The target is a bacterial protein domain annotated as a putative ATP-dependent zinc protease.

Target sequence: MSNNKNPREKQTIGRREIVSFPDLDLQGLVAKIDTGAYTTALHCSHVRVEDGVLFFRLLDEEHPEYQDRDHRFAVFHQKEVRNSFGESELRYIIKTRIRMGRRIIKCIISLSDRGNMRYPVLIGRRLLKNRFVVDVSQENLLTENETKSF

The starting binder is a 93-residue miniprotein: NEEEEEEKEKEFPKMEELLEEIVEEVKEKGKKISAKNLIEELEDKLEDDDVPDEDWDLYMIIYIYLLQYAELNGEEIEDIGKFEEYMAEKFFQ

Computed backbone of the complex, before any changes:
Amino acid sequence: MSNNKNPREKQTIGRREIVSFPDLDLQGLVAKIDTGAYTTALHCSHVRVEDGVLFFRLLDEEHPEYQDRDHRFAVFHQKEVRNSFGESELRYIIKTRIRMGRRIIKCIISLSDRGNMRYPVLIGRRLLKNRFVVDVSQENLLTENETKSF
Amino acid sequence: NEEEEEEKEKEFPKMEELLEEIVEEVKEKGKKISAKNLIEELEDKLEDDDVPDEDWDLYMIIYIYLLQYAELNGEEIEDIGKFEEYMAEKFFQ
Repeated sequence: MSNNKNPREKQTIGRREIVSFPDLDLQGLVAKIDTGAYTTALHCSHVRVEDGVLFFRLLDEEHPEYQDRDHRFAVFHQKEVRNSFGESELRYIIKTRIRMGRRIIKCIISLSDRGNMRYPVLIGRRLLKNRFVVDVSQENLLTENETKSF
Repeated sequence: NEEEEEEKEKEFPKMEELLEEIVEEVKEKGKKISAKNLIEELEDKLEDDDVPDEDWDLYMIIYIYLLQYAELNGEEIEDIGKFEEYMAEKFFQ
């Protein structure tokens, strides 16, 4: 069985796309394509670890799609990162699926307590690799295809 | 509880097999066994849609343990058996 890693038919996406996280019950989030980032990030809030279990809420109270409900993960990685001022932040890594158009993609994402209401998702290079080509002059190409696909 | 211990005892040999596959794939690519190279191969598996869901879960656990191991011990893995001991210790705690 050949393992074909040739990206002969990469799908074109725009600089921003609408994505969903079916395992997290999140739909219709604006994602910025961020080729400066390696790992895809999702905005969250109320992040804590209790008895070895990660709890968090998706987005924050300023976001119209915010849900006042805890998600829990028993399997996650916690790491400390530093900003340019030397301040430490905790980041949490989980595995989940992201829906981009018709594709449901297995991915590792970083949960970030930092973000803004406009771009709650930042799509990184690891997810893009061998799957997408980004046309920075376009946006919402995945949504156009879904609308036309009866 | 007793049911969880039985499930772990069935899963751990599969985790060992998956780790061996990762090690062999790193070697087949001509790379030395290091935390960086094993982590990169695990990341490829974790985002490979052809990996069955059961293996996907186990790769994530191996990945987490390897990240922790590298934080404690650095990039040199001269003896994969020491990582395997760490993995067993963490998995059965």

The site spans the target's strands around His77, Ile93 to Arg97 and Ile104 to Ile108, a helix carrying Arg126 and Leu127, and nearby loops. The binder faces it with helices 2 and 3 and the loop between them.

Every structure here, and every gain or loss, is computed rather than measured. Each mutant is compared with the template, the best design so far. Mutated residues belong to the binder, and their contact partners to the target.

## Positions 43 and 64

Problem: Is Glu43→Ala + Ile64→Lys worse at binding than the template?

Solution: Yes, it is predicted to be far worse, with no reliable placement on the target. Alanine cannot keep Glu43's salt bridge to Arg126, and lysine brings charge where Ile64 rests against hydrophobic Val75 and Phe76. Either could be responsible.

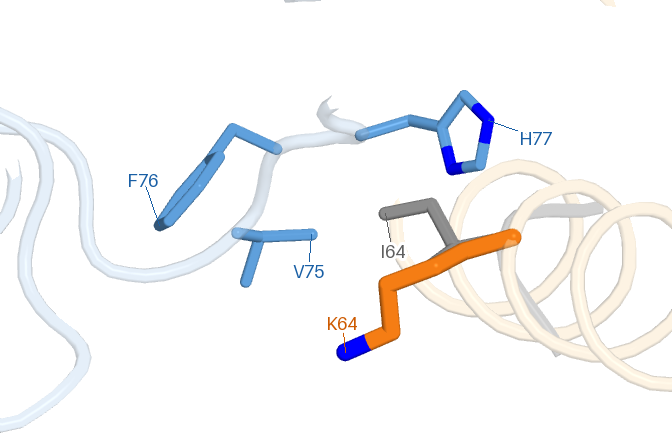
Ile64→Lys overlaid on the earlier pose near Val75, Phe76 and His77, with the old side chain gray, the new one orange and target residues blue. In every panel, a dashed line is a polar contact in that particular model; the discussion ignores those that don't recur across predictions.

## Positions 44 and 52

Problem: Is Asp44→Gly + Pro52→Asn predicted to bind more strongly?

Solution: No, it appears far weaker, and its pose is uncertain. Asp44 only grazes Lys129, and Pro52 only grazes Lys106, so contacts explain little. Adding glycine to helix 2 and removing a loop proline may loosen the binder.

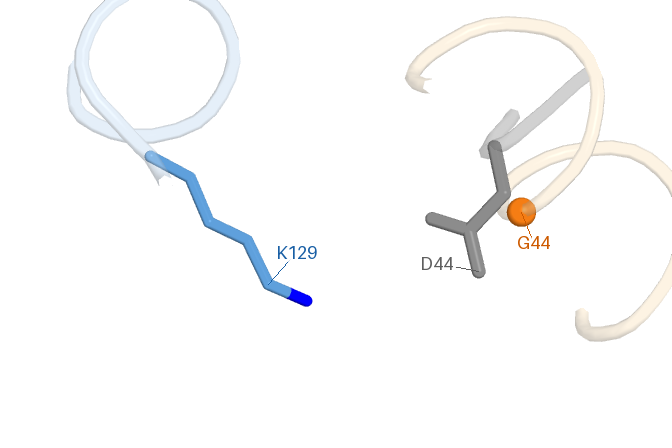
Asp44→Gly beside the target's Lys129.

## Positions 68 and 84

Problem: Gln68→Ser + Glu84→Ala makes a better binder. Agree or disagree?

Solution: Agree, it is predicted to bind better, and it becomes the template. The contacts don't show why: position 68 brushes His77 before and after, and position 84, on helix 4, never steadily touches the target.

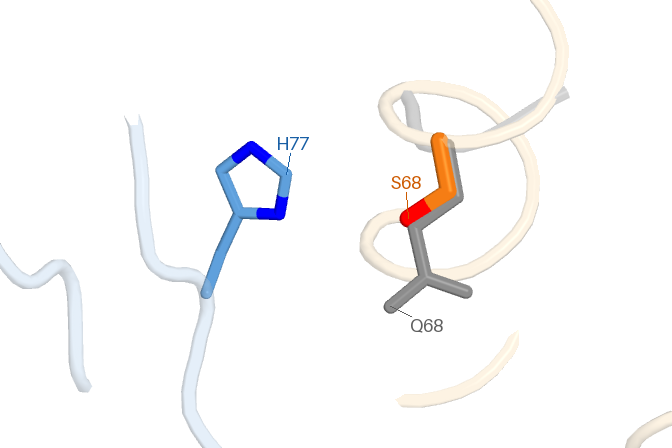
Gln68→Ser beside the target's His77.

## Positions 46 and 52

Problem: What does Leu46→Phe + Pro52→Asp do to binding?

Solution: It brings a large predicted reduction. Leu46 packs against Ile108, whereas phenylalanine makes only a backbone hydrogen bond to Arg131, and Asp52 finds no lasting partner. The binder shifts, perhaps because the ring fits poorly or the loop loses rigidity.

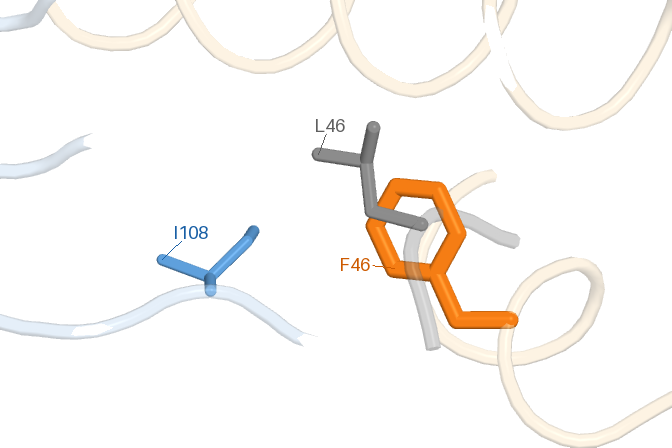
Leu46→Phe with the target's Ile108.

## Positions 46 and 53

Problem: Is Leu46→Tyr + Asp53→Glu worse than the template?

Solution: Yes, much worse in the prediction, which finds no convincing pose. Tyrosine may not fit Leu46's place against Ile108, and the longer glutamate may misalign Asp53's salt bridges to Arg97 and Lys106.

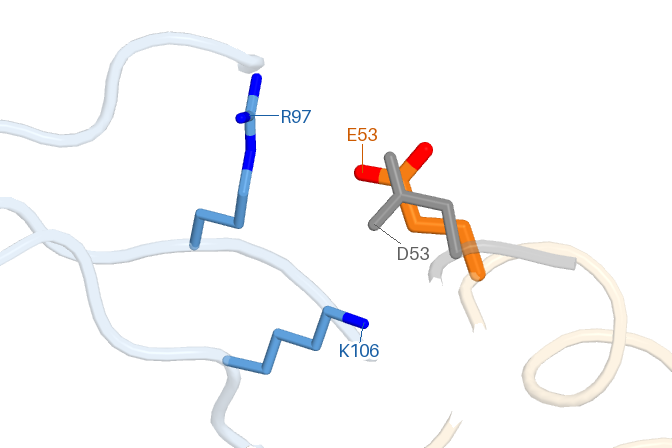
Asp53→Glu with the target's Arg97 and Lys106.

## Positions 49 and 64

Problem: Is Asp49→Asn + Ile64→Val predicted to bind more strongly?

Solution: No, it appears far weaker and cannot be placed with confidence. Asp49 hydrogen-bonds to the Lys106 backbone and forms a salt bridge with Arg131, which neutral asparagine cannot do. Valine also offers less surface to Val75 and Phe76.

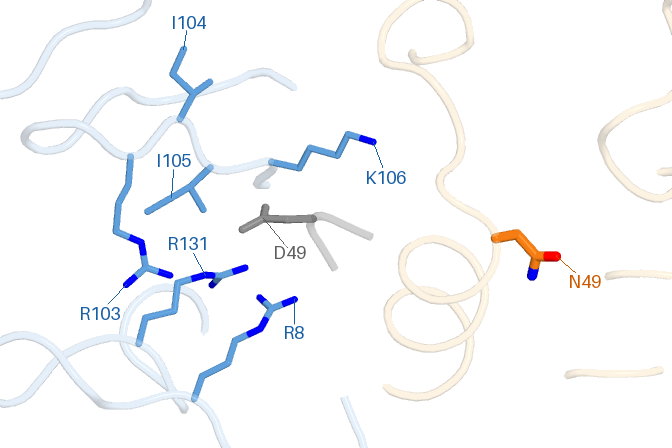
Asp49→Asn overlaid on the earlier pose near Lys106 and Arg131.

## Positions 46 and 71

Problem: Leu46→Ile + Glu71→Asp improves on the template. Agree or disagree?

Solution: Disagree; modelled binding is far worse. Asp71 keeps the hydrogen bond to His77, but Ile46 loses Ile108, and the binder's Glu43 and Glu47 shed packing contacts too. Isoleucine branches closer to the backbone than leucine, so shape may matter here.

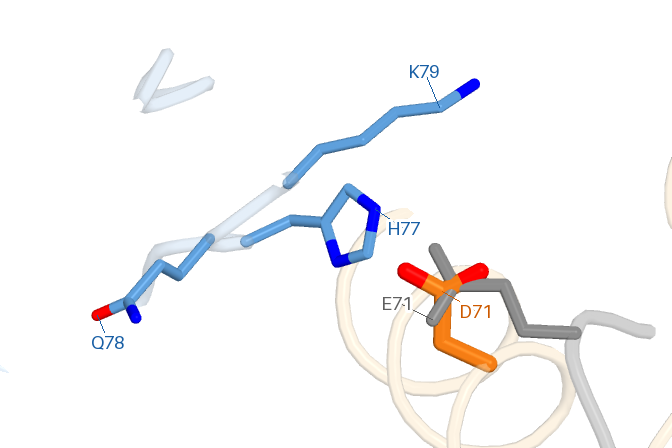
Glu71→Asp near the target's His77, Gln78 and Lys79.

## Positions 47 and 71

Problem: How does Glu47→Trp + Glu71→Thr affect binding?

Solution: Predicted binding falls sharply, leaving no dependable pose. Glu47 lies against Cys107, Ile108 and Arg126 and hydrogen-bonds to the Ile108 backbone, while Glu71 hydrogen-bonds to His77. Both bonds are at risk, and this pair cannot tell us which mutation matters.

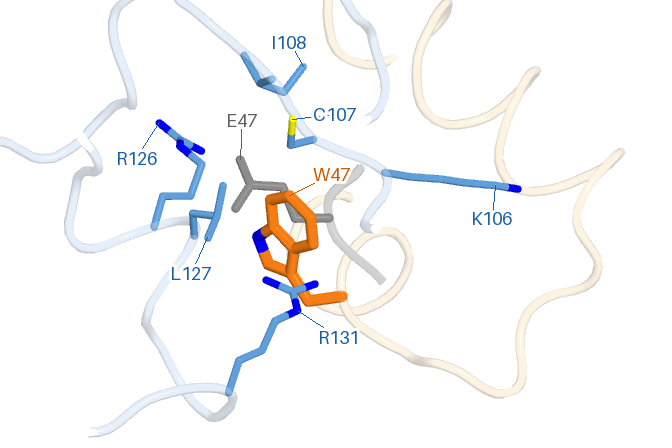
Glu47→Trp near the target's Cys107, Ile108 and Arg126.

## Positions 43 and 47

Problem: Is Glu43→Gln + Glu47→Gln a poorer binder than the template?

Solution: Yes, it is predicted to be worse. Gln43 reaches Arg126 with a hydrogen bond in place of a salt bridge, and both positions lose Ile108. Removing two negative charges beside an arginine probably weakens the attraction.

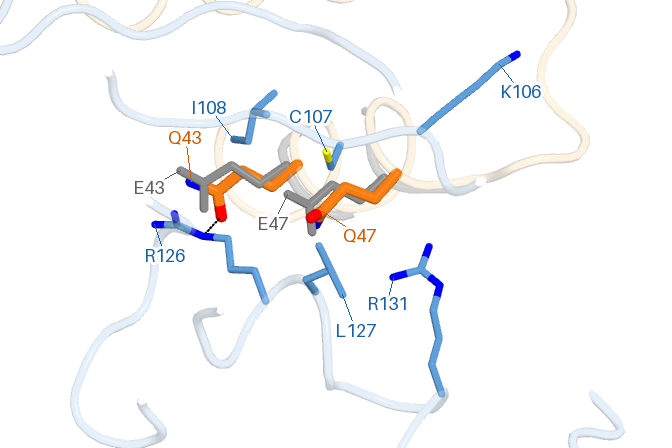
Glu43→Gln + Glu47→Gln near the target's Ile108 and Arg126.

## Positions 56 and 57

Problem: Is Trp56→Gln + Asp57→Trp expected to bind more strongly?

Solution: No, it appears much weaker. Trp56 covers Lys95, Thr96, Arg97 and Lys106, while glutamine reaches only the two lysines. Trp57 touches Val75 but gives up the Lys95 salt bridge. A ring one position along seems a poor substitute.

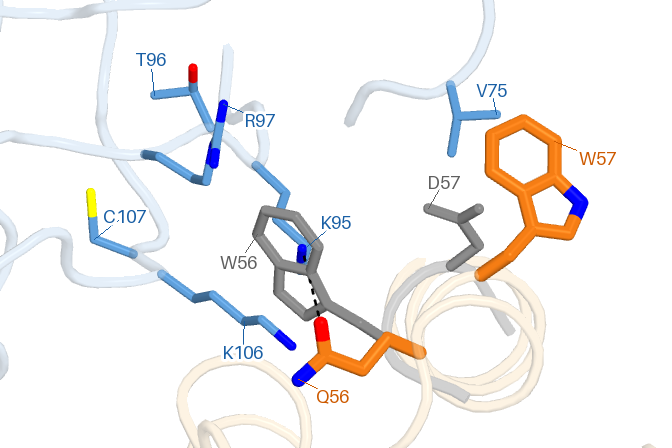
Trp56→Gln + Asp57→Trp near the target's Val75, Lys95, Arg97 and Lys106.

## Positions 46 and 47

Problem: Leu46→Met + Glu47→Asn makes a better binder. Agree or disagree?

Solution: Disagree; the prediction is far worse. Both original residues pack against Ile108, but their replacements merely skim Arg131. The binder moves and its Asp49 leaves the Lys106 backbone, suggesting that this pair helps hold the pose.

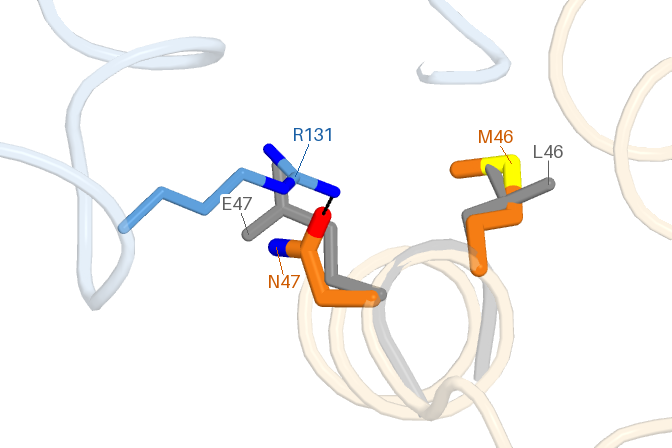
Leu46→Met + Glu47→Asn near Arg131, with the old binder overlaid on the new pose.

## Positions 47 and 60

Problem: What is the outcome of Glu47→Trp + Met60→Phe?

Solution: A predicted improvement, and both mutations enter the template. Trp47 keeps Cys107, Ile108 and Arg126 and adds Ile105 and Leu127. On helix 3, Phe60 keeps methionine's contacts with Ile93, Ile94 and Lys95 and adds Val75 and Ile108.

The rings plausibly bury more hydrophobic surface, offsetting the loss of the Arg126 salt bridge from the binder's Glu43. Trp47 fared badly alongside Thr71, so its company matters, and neither ring earns sole credit.

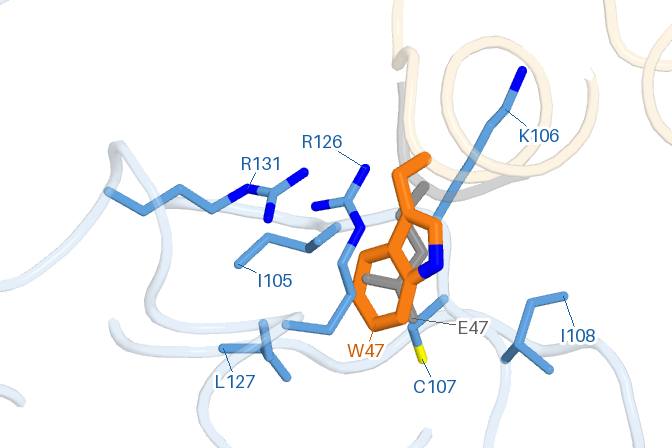
Glu47→Trp among the target's Ile105, Cys107, Ile108, Arg126 and Leu127.

## Positions 43 and 57

Problem: Is Glu43→Ala + Asp57→Glu worse than the new template?

Solution: Yes, far worse by prediction. Glu43 now hydrogen-bonds to Tyr38, which alanine cannot do. Glu57 retains the Lys95 salt bridge but loses the packing against that lysine, so preserving charge may not be enough.

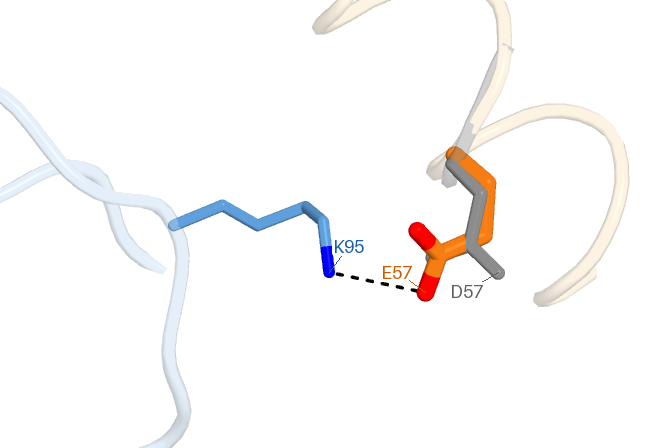
Asp57→Glu with the target's Lys95.

## Positions 43 and 49

Problem: Is Glu43→Asp + Asp49→Arg predicted to bind more strongly?

Solution: No, it appears far weaker. Asp43 keeps Tyr38 and pairs with Arg126, but Arg49 loses the Lys106 backbone bond and sits near Arg8 and Arg103. Repulsion may explain why the pose shifts, taking the binder's Trp47 off Ile105 and Cys107.

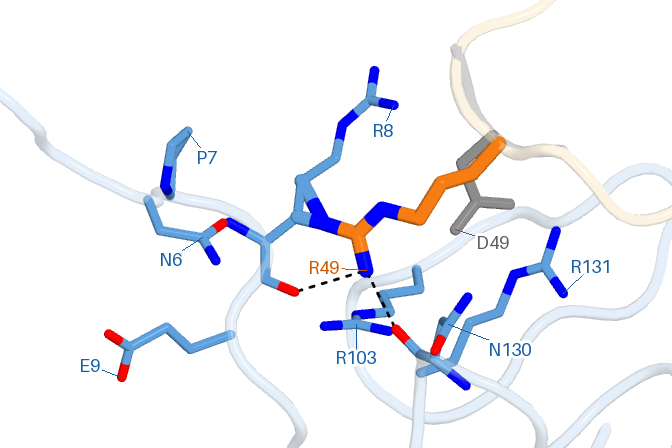
Asp49→Arg near Arg8, Arg103 and Asn130, with the old binder overlaid on the new pose.

## Positions 47 and 53

Problem: Trp47→Glu + Asp53→Glu beats the template. Agree or disagree?

Solution: Disagree; it is predicted to bind worse. Glu47 gains an Arg126 salt bridge and a bond to the Ile108 backbone, but loses packing against Ile105, Ile108 and Leu127. Glu53 keeps Arg97 and loses Lys106. The new polar contacts apparently don't cover these losses.

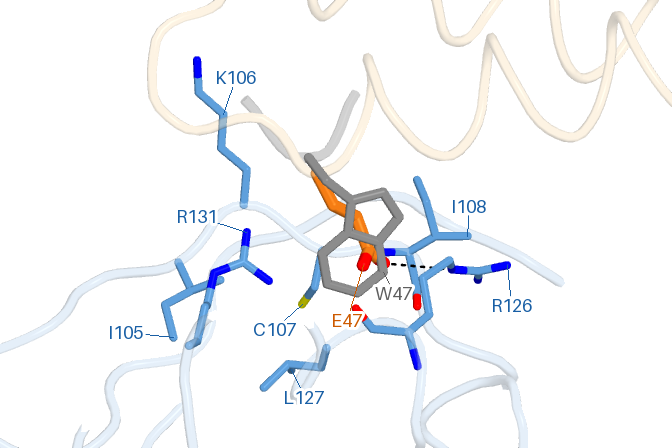
Trp47→Glu near the target's Ile105, Ile108, Arg126 and Leu127.

## Positions 47 and 49

Problem: What does Trp47→Glu + Asp49→Asn do to binding?

Solution: It causes a large predicted drop, with no trustworthy pose. The tryptophan's broad packing goes, and asparagine may accept the Lys106 backbone's hydrogen bond less well. Glu47 kept a pose when paired with Glu53, which casts suspicion on Asn49.

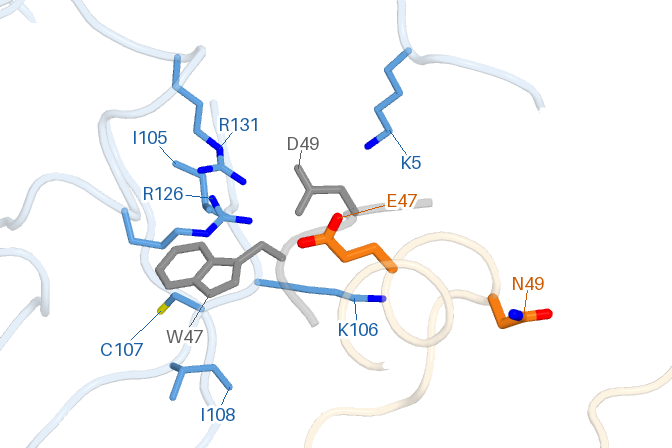
Trp47→Glu + Asp49→Asn overlaid on the earlier pose near Ile105, Lys106 and Arg126.

## Positions 49 and 50

Problem: Is Asp49→Ser + Asp50→Thr worse than the template?

Solution: Yes, computed binding is much worse. Ser49 loses the Lys106 backbone, and Thr50 trades a salt bridge with Lys5 for a glancing touch on Asn4. The loop probably needs its negative charge in these basic surroundings.

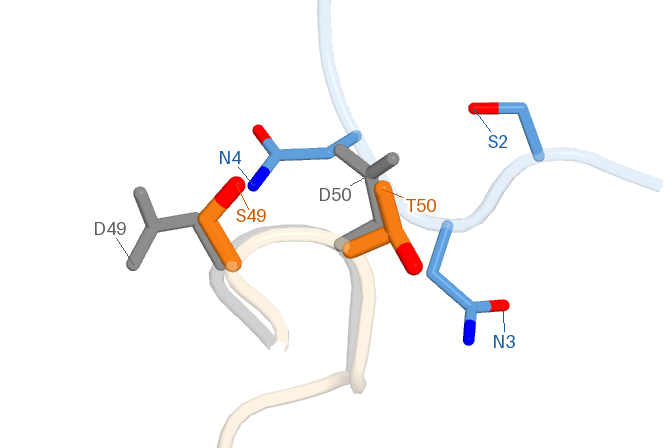
Asp49→Ser + Asp50→Thr near Ser2, Asn3 and Asn4, with the old binder overlaid on the new pose.

## Positions 46 and 60

Problem: Is Leu46→Tyr + Phe60→Gln predicted to bind more strongly?

Solution: No, it appears far weaker, and the pose is unresolved. Leu46 and Phe60 both touch Ile108. Tyrosine may crowd that spot, while polar glutamine is a poor match for Val75, Ile93 and Ile94.

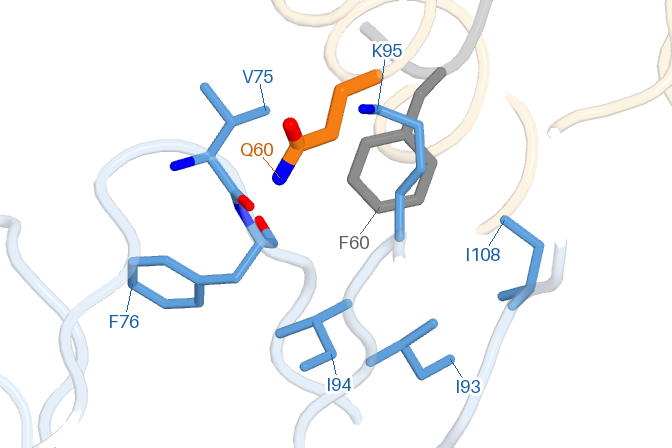
Phe60→Gln overlaid on the earlier pose near Val75, Ile93, Ile94 and Ile108.

## What the target wants

The best design carries Glu47→Trp + Met60→Phe + Gln68→Ser + Glu84→Ala. It is predicted to bind far better than the start, with a confidently modelled interface.

Final sequence: NEEEEEEKEKEFPKMEELLEEIVEEVKEKGKKISAKNLIEELEDKLWDDDVPDEDWDLYFIIYIYLLSYAELNGEEIEDIGKFAEYMAEKFFQ

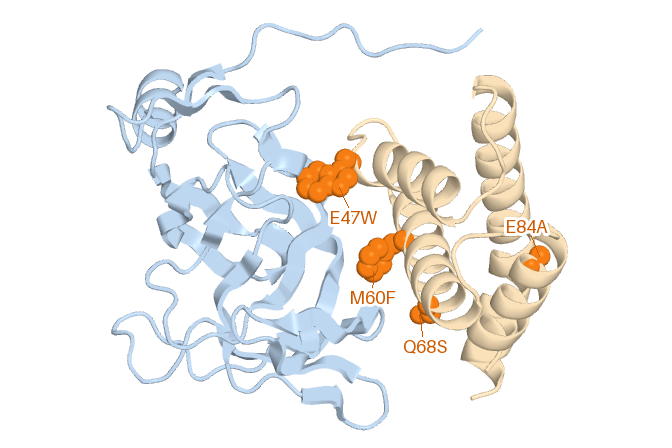
The final complex, with the target pale blue, the binder pale orange and the changed side chains as orange spheres.

The predictions favor a hydrophobic center. The binder's Trp47 and Phe60 cover the target's strands from Val75 and Ile93 across to Ile105 and Ile108, with Leu46 also on Ile108. Its Trp56 lies over the target's Lys95 to Arg97, and its Ile64 and Leu67 reach the target's Phe76 and His77.

Around that center, they favor acidic side chains. The binder's Asp44, Asp50, Asp53 and Asp57 pair with the target's arginines and lysines. Its Asp49 bonds to the target's Lys106 backbone, Glu43 to Tyr38 and Glu71 to His77.

Mutations came in pairs, so individual blame is uncertain. Still, the predictions argue against replacing Leu46 even with other hydrophobic residues, neutralizing or reversing the charge at 49, lengthening Asp53 or Asp57, removing Pro52, or putting polar side chains at 56, 60 or 64.